Antibody Fv design against a Rahnella stress tolerance protein

The target is a NirD/YgiW/YdeI family stress tolerance protein from Rahnella.

Target sequence: MVKKSALLIMLFPMFALANHSHTREVTVAQAKTLRDDARVMLTGKIISYAGDDDRYWFQDSTGKIRIDVDDDDDDDERRLIGKTVHIIGDVDKDDGRVEIDVDHVVVGN

Starting Fv, numbered sequentially along each chain: VH: QVQLQHSGGGLEQPGGSLRISCAASGFIFSNYTMSWVRQAPGKGLQWVSTIYGDGSRTHYADSVRGRFTVSRDTSKNMVYLQMNSLRVEDTALYYCVKEDVINEFWGQGTLVTVSS VL: DIQMTQSPATLSVSPGETVTLSCRASQSVEGLLAWYRHKAGQAPMILVSGASLRASGAPARFSGSGYGTEFTLTITSLQSEDFAVYYCLQSEDDVFTFGQGTKVEVK

The predicted pose of the binder on its target:
Amino acid sequence: MVKKSALLIMLFPMFALANHSHTREVTVAQAKTLRDDARVMLTGKIISYAGDDDRYWFQDSTGKIRIDVDDDDDDDERRLIGKTVHIIGDVDKDDGRVEIDVDHVVVGN
Amino acid sequence: QVQLQHSGGGLEQPGGSLRISCAASGFIFSNYTMSWVRQAPGKGLQWVSTIYGDGSRTHYADSVRGRFTVSRDTSKNMVYLQMNSLRVEDTALYYCVKEDVINEFWGQGTLVTVSS
Amino acid sequence: DIQMTQSPATLSVSPGETVTLSCRASQSVEGLLAWYRHKAGQAPMILVSGASLRASGAPARFSGSGYGTEFTLTITSLQSEDFAVYYCLQSEDDVFTFGQGTKVEVK
Repeated sequence: MVKKSALLIMLFPMFALANHSHTREVTVAQAKTLRDDARVMLTGKIISYAGDDDRYWFQDSTGKIRIDVDDDDDDDERRLIGKTVHIIGDVDKDDGRVEIDVDHVVVGN
Repeated sequence: QVQLQHSGGGLEQPGGSLRISCAASGFIFSNYTMSWVRQAPGKGLQWVSTIYGDGSRTHYADSVRGRFTVSRDTSKNMVYLQMNSLRVEDTALYYCVKEDVINEFWGQGTLVTVSS
Repeated sequence: DIQMTQSPATLSVSPGETVTLSCRASQSVEGLLAWYRHKAGQAPMILVSGASLRASGAPARFSGSGYGTEFTLTITSLQSEDFAVYYCLQSEDDVFTFGQGTKVEVK
């Protein structure tokens, strides 16, 4: 039996297998309306750095939002600028600002 | 095959009202933020208004806030700009813009003329 | 509101030259800056978004750079269709603002 954590590391086949996930695919506009700590998945493009290390502007057809990316591996994937990505993370509402704390990024179509 | 078809432009007097429209096709309309941008004769581009995909959020340039209202009708794939209390300086070619992440699509524009 | 100032106002150049256009913001817009080419009689065309990301329909001779308050658009080997007006646009704030434009004209 394959452990869930191993499947999460192999990322986007997991979406085909994740019938038990409560991860909700949303747009940027929708994500801004959700509660703090809501678990979300978004698809869009990383368009620029957003100030501090590991923070980016993420944009889809509905708007833009800051994301904070857990940078835990591979230097080749540090260059996210310009990439279309699928991100999974939690809505973070603090001081009137809405961001996504991202713990999984998959580059691609 | 994104297409943005303008209608509703024309001549009005100062203080009058006019609604301009943009019919969208070739994409899933409700997924996309739409904007209005204008250019007055001999002038540069000026952003006017943005409406987000679900219609719940709108933003306006200071020069039009309180006078213009942007709206959308998802059942008709239409974006509208209701322009009230028109001024001579609102005379411009008005573009409807479909926002996309790295590509935008612009309509050809509709002319609004405000004169006595 | 964030003010966007473009320089020069007008640039007279010959075909085949390389040019650099400048855009300055009154406060940081981070990398949320776009460049447009506007030819008379046509709708504007986006060339660059995110300060440095070339739009998919933009020719490879266009490149953008910058972060924060200072931005440039470089056009290598100017073509006849590049004699036009160029605009920068900031989208960091919910109120978007264009620069006043740079006209690139044939010498």

All structures and changes in binding described here are computed, not measured.

Variant 1. The starting design, our first template, receives heavy-chain E99Y and I102M and light-chain G31S. Ile102 packs against target Lys45, while Glu99 only grazes target Ser61, and Gly31 target Ser48 and Tyr49. The modelled interface deteriorates sharply. No reliable binding arrangement emerges, so the loss cannot be traced to one substitution.

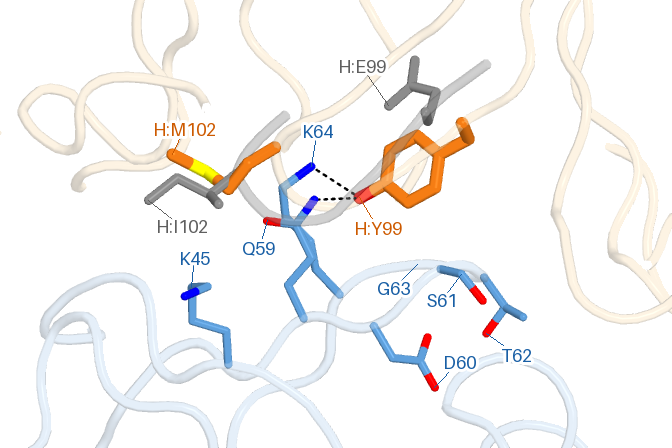
Heavy-chain E99Y and I102M near target Lys45 and Gln59 to Lys64, with old side chains gray, new ones orange and target residues blue. The close-ups each come from a single predicted structure, whose polar contacts are dashed; some don't hold up in repeat predictions, and the text doesn't count them.

Variant 2. Heavy-chain N31L joins light-chain E30L and L53N. Asn31 hydrogen-bonds through its backbone to target Ser61. Glu30 contacts target Ala50, hydrogen-bonds to Trp57 and forms a salt bridge with Arg66, while Leu53 rests on target Ile47 and Gly82. The calculation strongly disfavors the set and leaves its placement uncertain. Plausibly both exchanges on the light chain cost something: leucine cannot pair with arginine, and asparagine suits a nonpolar patch poorly.

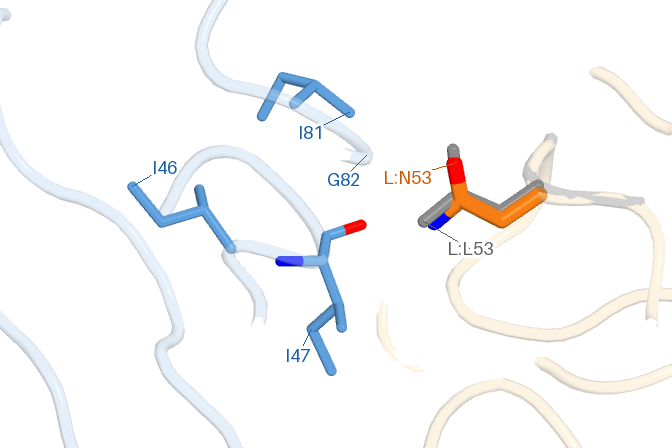
Light-chain L53N, overlaid on the template pose, beside target Ile47, Ile81 and Gly82.

Variant 3. The substitutions are heavy-chain Y52F and light-chain G31K and S91N. Tyr52 brushes target Thr62, Gly31 lies by target Ser48 and Tyr49, and the Ser91 backbone hydrogen-bonds to target Lys64. The predicted effect is strongly negative, with no dependable pose. Larger side chains may not fit at light-chain 31 or 91.

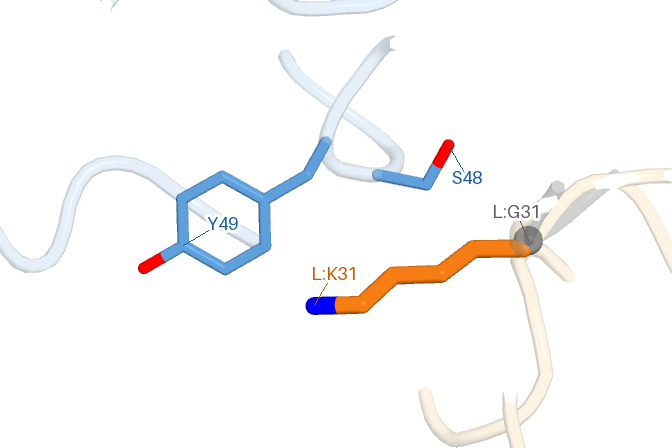
Light-chain G31K, overlaid on the template pose, beside target Ser48 and Tyr49.

Variant 4. Light-chain L53P and S91G alter the leucine on target Ile47 and Gly82 and the serine bonded to target Lys64. The pair is predicted to destabilize the complex severely, and docking becomes uncertain. Proline restricts a backbone and glycine loosens it, so either could disturb its loop.

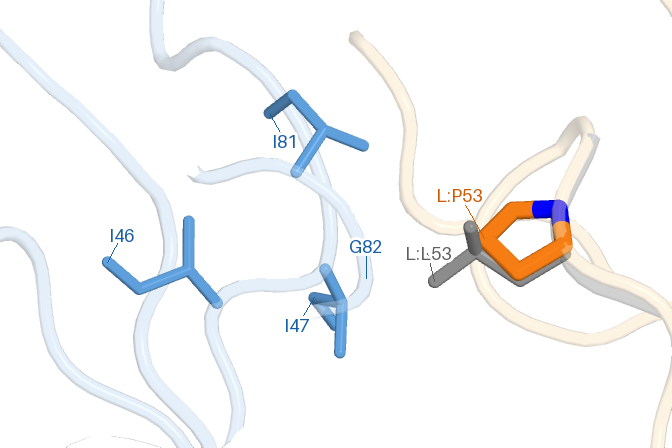
Light-chain L53P, overlaid on the template pose, near target Ile47, Ile81 and Gly82.

Variant 5. Heavy-chain V101F and I102Y place two rings in CDR-H3. Val101 packs against target Lys45, Gln59 and Asp60, and Ile102 against Lys45. The modelled interface deteriorates. The binder shifts, bringing Phe101 onto target Ile47 and Gly82 and Tyr102 onto Gly82. Heavy-chain Tyr52 and Gly53 gain contacts along target Ser61 to Gly63, but heavy-chain Tyr32 and Thr33 lose contacts with Ser61, and light-chain Leu53 leaves target Ile47. The rings seem too bulky for the original seat, and the starting design remains the template.

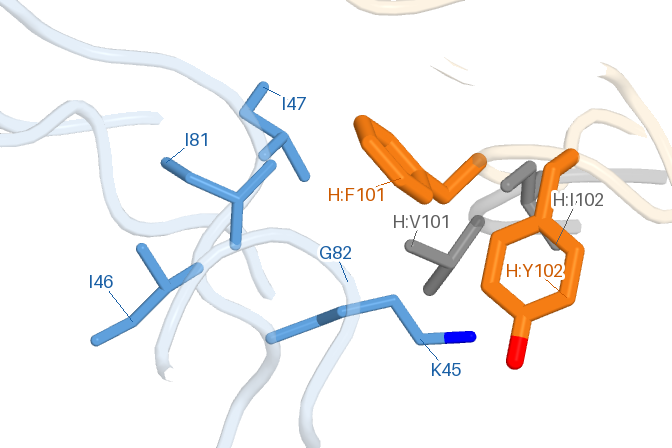
Heavy-chain V101F and I102Y near target Lys45, Ile47 and Gly82, with the old binder overlaid on the new pose.

Variant 6. Heavy-chain R57Y accompanies light-chain G50Y and S91R. Arg57 sits near the like-charged target Lys32, Gly50 skims target Ile47 and Ser48, and Ser91 bonds to target Lys64. This combination is heavily disfavored by the calculation and cannot be placed reliably. Any relief of repulsion may be outweighed by crowding at position 50, or by the new arginine approaching Lys64.

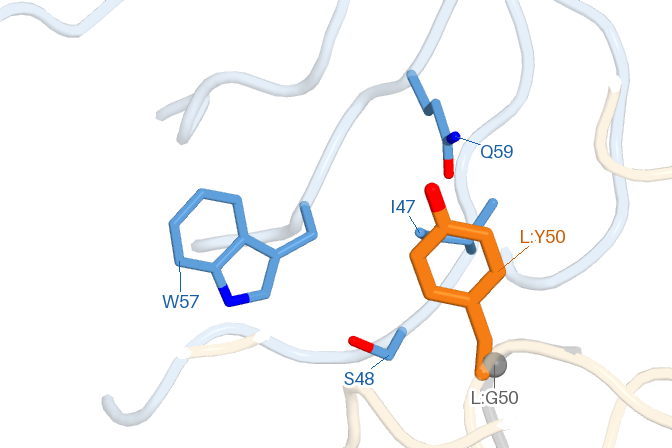
Light-chain G50Y, overlaid on the template pose, near target Ile47, Ser48, Trp57 and Gln59.

Variant 7. Next come heavy-chain V101T and light-chain G31L and E92D. Val101 lies against target Lys45, Gln59 and Asp60. Gly31 has only glancing contact with target Ser48 and Tyr49, as does Glu92 with target Lys64. A large predicted destabilization follows, without a settled pose. Threonine puts a hydroxyl where a methyl packed, and leucine may crowd the glycine site.

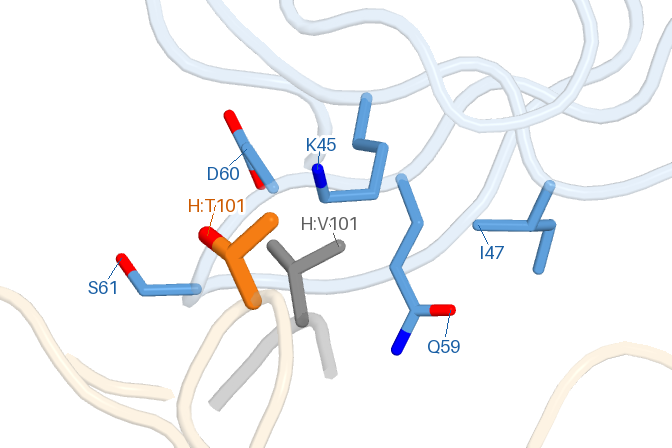
Heavy-chain V101T, overlaid on the template pose, among target Lys45, Ile47, Gln59 and Asp60.

Variant 8. Heavy-chain T33I and R57I are combined with light-chain F96T. Thr33 hydrogen-bonds to the backbone of target Ser61 and Thr62, Arg57 is near target Lys32, and Phe96 hardly reaches target Lys64. The modelled interface deteriorates greatly, and no trustworthy arrangement is found. The contacts do not reveal the cause, though shrinking Phe96 could unsettle packing within the Fv.

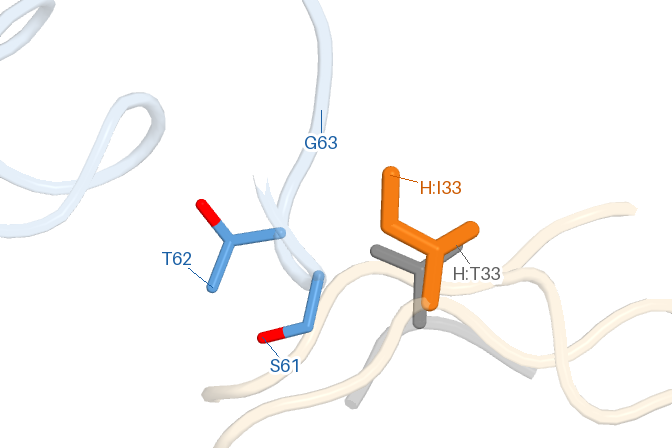
Heavy-chain T33I, overlaid on the template pose, beside target Ser61, Thr62 and Gly63.

Variant 9. Here heavy-chain Y52F joins light-chain L53I and F96M. Leu53 packs on target Ile47 and Gly82, while Tyr52 and Phe96 lightly touch target Thr62 and Lys64, respectively. The predicted effect is very negative, and the pose is unresolved. Such conservative changes offer no clear explanation, although Phe96 again loses its ring.

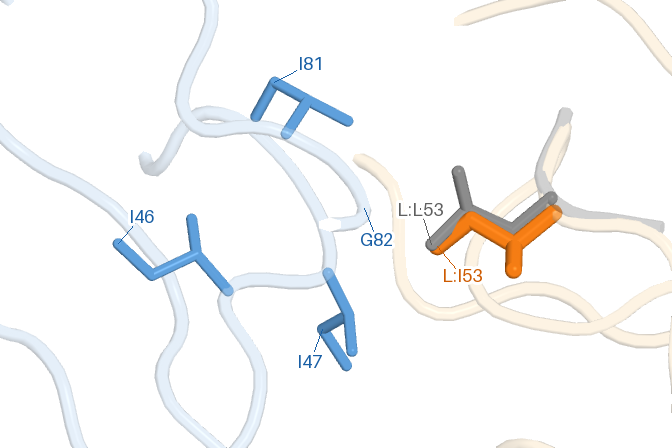
Light-chain L53I, overlaid on the template pose, near target Ile47, Ile81 and Gly82.

Variant 10. Heavy-chain T33I is combined with light-chain L53I and E92Y. Thr33 bonds to the backbone of target Ser61 and Thr62, Leu53 covers target Ile47 and Gly82, and Glu92 grazes target Lys64. The modelled interface improves, and this becomes the template. Ile33 packs on target Ser61, Ile53 on Ile81, and Tyr92 on Trp57. Heavy-chain Tyr52 and Gly53 engage target Ser61 to Gly63 as heavy-chain Asn31 and Tyr32 let go, and heavy-chain Arg57 no longer sits by target Lys32. Aromatic packing on Trp57 is a plausible gain, but it is not isolated. Both isoleucines appeared in disfavored variants, so a poor combination does not condemn each member.

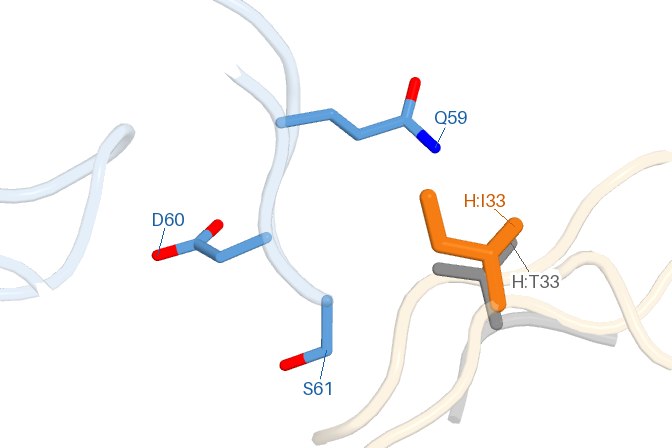
Heavy-chain T33I near target Gln59, Asp60 and Ser61, with the old binder overlaid on the new pose.

Variant 11. The new template receives heavy-chain I33P and R57K and light-chain Y92R. Ile33 packs on target Ser61, Arg57 now hydrogen-bonds to the backbone of target Thr62, and Tyr92 lies on target Trp57. These substitutions are predicted to destabilize the complex. Pro33 still touches Ser61, but Lys57 approaches target Lys32 and Arg92 approaches target Arg66. Trading two useful contacts for two like-charge encounters probably explains the loss.

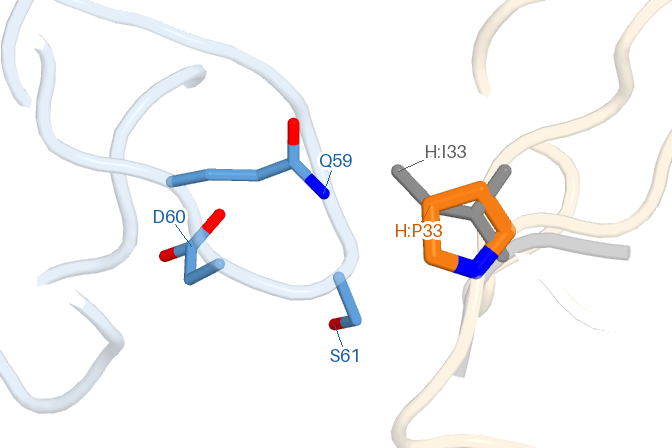
Heavy-chain I33P beside target Gln59, Asp60 and Ser61.

Variant 12. Heavy-chain Y52K and light-chain L32F change two packing residues. Tyr52 covers target Ser61, Thr62 and Gly63, and Leu32 fits among target Ile47, Trp57 and Lys64. The calculation strongly disfavors the pair, yielding no credible pose. Lysine lacks the flat face of tyrosine, and phenylalanine may overfill the leucine site.

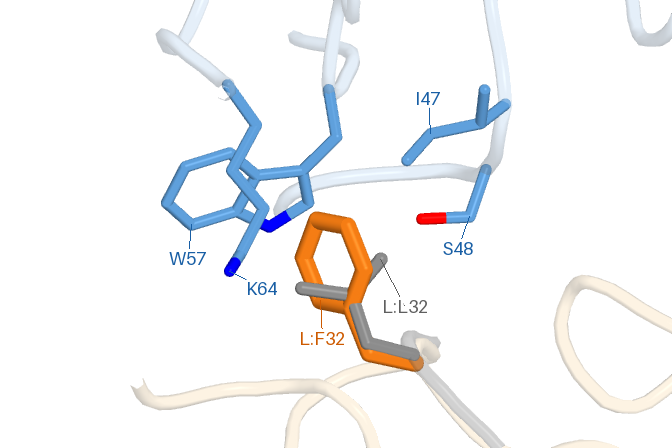
Light-chain L32F, overlaid on the template pose, among target Ile47, Ser48, Trp57 and Lys64.

Variant 13. Heavy-chain R57F replaces the arginine bonded to target Thr62, and light-chain G31F replaces the glycine beside target Ser48 and Tyr49. The modelled interface deteriorates badly, with no secure placement. Phe57 cannot supply the side-chain hydrogen bond, but crowding at light-chain 31 would also fit the earlier results.

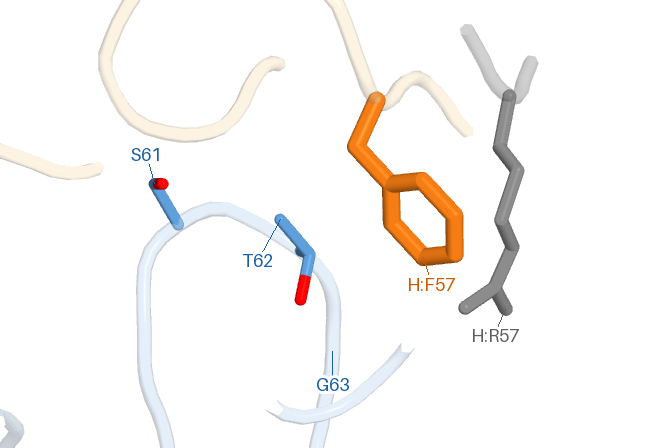
Heavy-chain R57F near target Ser61, Thr62 and Gly63.

Variant 14. Heavy-chain Y52L and G53D accompany light-chain G31D. Tyr52 lies along target Ser61 to Gly63, Gly53 shares a backbone hydrogen bond with Ser61, and Gly31 borders target Ser48 and Tyr49. The predicted effect is large and negative, and the binding mode is unclear. Losing a ring and adding two carboxylates may obstruct close approach to the target.

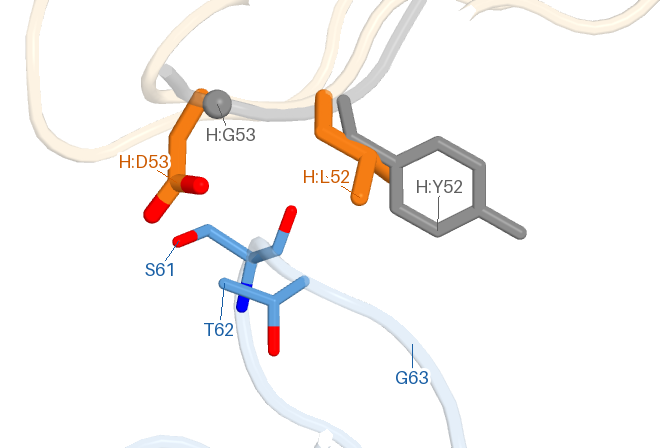
Heavy-chain Y52L and G53D, overlaid on the template pose, beside target Ser61, Thr62 and Gly63.

Variant 15. Heavy-chain G53S and R57N alter the CDR-H2 residues bonded to the backbone of target Ser61 and Thr62, respectively. The calculation favors this pair, which is carried forward. Ser53 only skims target Ala29 and Thr62, and Asn57 has no persistent target contact. Heavy-chain Asn31 and Tyr32 regain target Ser61, Ile33 moves its packing to Thr62, and Tyr52 releases Thr62 and Gly63. These trades do not clearly explain the gain, though removing a positive charge near target Lys32 may help.

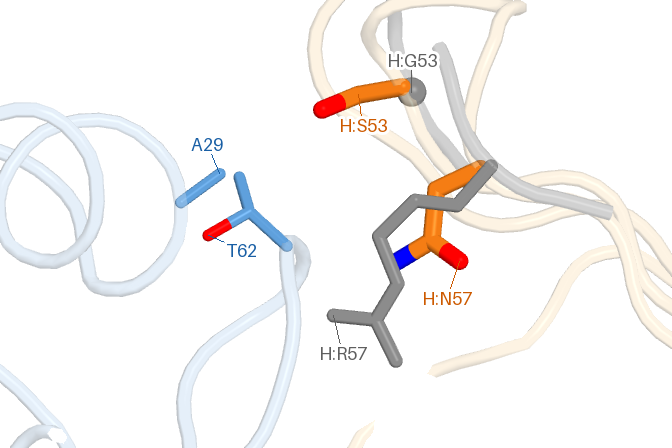
Heavy-chain G53S and R57N near target Ala29 and Thr62, with the old binder overlaid on the new pose.

Variant 16. Heavy-chain N31Y and I33L join light-chain G31N. Asn31 and Ile33 both bond through their backbones to target Ser61, and Ile33 packs on Thr62. The Gly31 backbone now hydrogen-bonds to target Ser48. The set is predicted to destabilize the complex greatly, leaving no well-defined pose. Once more, a side chain at light-chain 31 may be in the way, although the heavy-chain changes could also contribute.

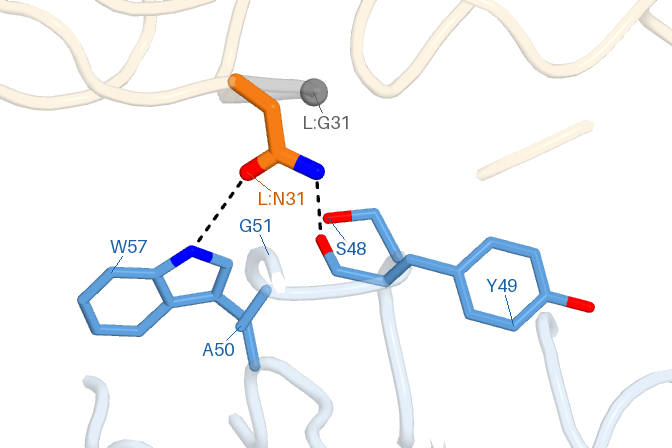
Light-chain G31N near target Ser48, Tyr49, Ala50 and Trp57.

Variant 17. Heavy-chain S53G and I102R are combined with light-chain F96Y. Ser53 brushes target Ala29 and Thr62, Ile102 packs on target Lys45, and Phe96 has no lasting target contact. The modelled interface improves, and all three are kept. The binder shifts: Gly53 recovers its backbone bond with target Ser61, and Arg102 hydrogen-bonds to the backbone of target Gly82, while Tyr96 makes no steady contact. Heavy-chain Ser30 and Ile33 engage target Ser61 in place of Asn31 and Tyr32, and Ile33 exchanges target Thr62 for Gln59. The added hydrogen bonds may drive the gain, but no substitution can be credited alone.

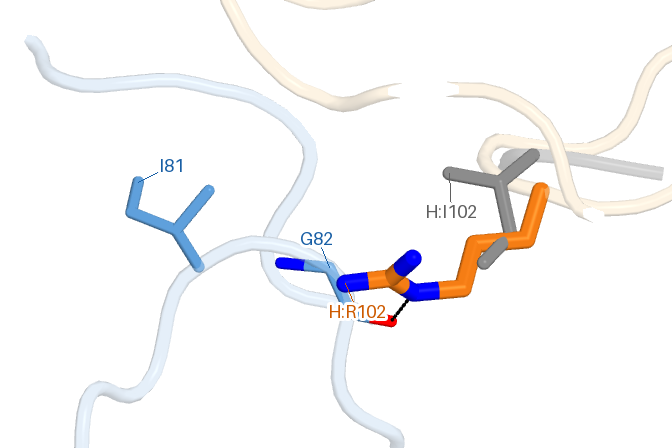
Heavy-chain I102R near target Ile81 and Gly82, with the old binder overlaid on the new pose.

Variant 17 is the best design overall, with a confidently modelled interface and a large predicted improvement over the start. It carries heavy-chain T33I, R57N and I102R and light-chain L53I, E92Y and F96Y.

Final sequence: VH: QVQLQHSGGGLEQPGGSLRISCAASGFIFSNYIMSWVRQAPGKGLQWVSTIYGDGSNTHYADSVRGRFTVSRDTSKNMVYLQMNSLRVEDTALYYCVKEDVRNEFWGQGTLVTVSS VL: DIQMTQSPATLSVSPGETVTLSCRASQSVEGLLAWYRHKAGQAPMILVSGASIRASGAPARFSGSGYGTEFTLTITSLQSEDFAVYYCLQSYDDVYTFGQGTKVEVK

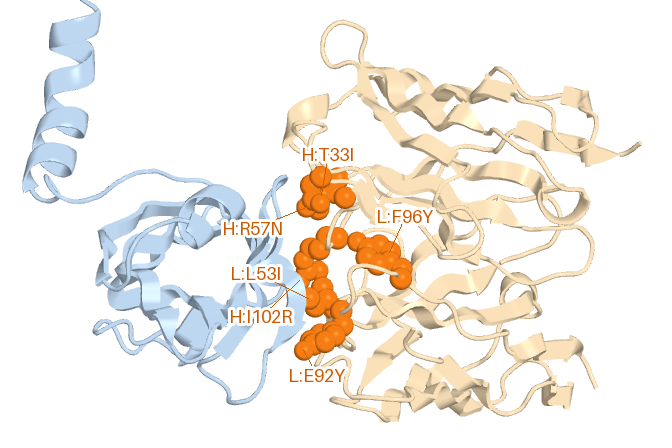
The whole final complex, with the target pale blue, the binder pale orange and side chains that differ from the start as orange spheres.

What do the predictions favor against this target? At the target's Ser61 loop, they favor close backbone hydrogen bonding, here from heavy-chain Ser30 and Gly53, flanked by packing from aliphatic Ile33 and aromatic Tyr52. Target Lys45 takes a salt bridge from heavy-chain Asp100 and packing from compact, nonpolar Val101, while Arg102 donates a hydrogen bond to the backbone of target Gly82.

For the light chain, the predictions favor an acidic residue at 30 to pair with target Arg66, and leucine at 32 and an aromatic ring at 92 around target Trp57. Aliphatic Ile53 covers target Ile81 and Gly82, and framework Tyr67 lies on target Ala50 and Gly51. The backbones of Ser91 and Tyr92 hydrogen-bond to target Lys64.

The calculations argue against positive charge facing target Lys32 or Arg66, paired rings at heavy-chain 101 and 102, and loss of the ring at light-chain 96. Every variant replacing light-chain Gly31, light-chain Ser91 or heavy-chain Tyr52 is also strongly disfavored. Because substitutions always come in groups, these preferences remain inferences.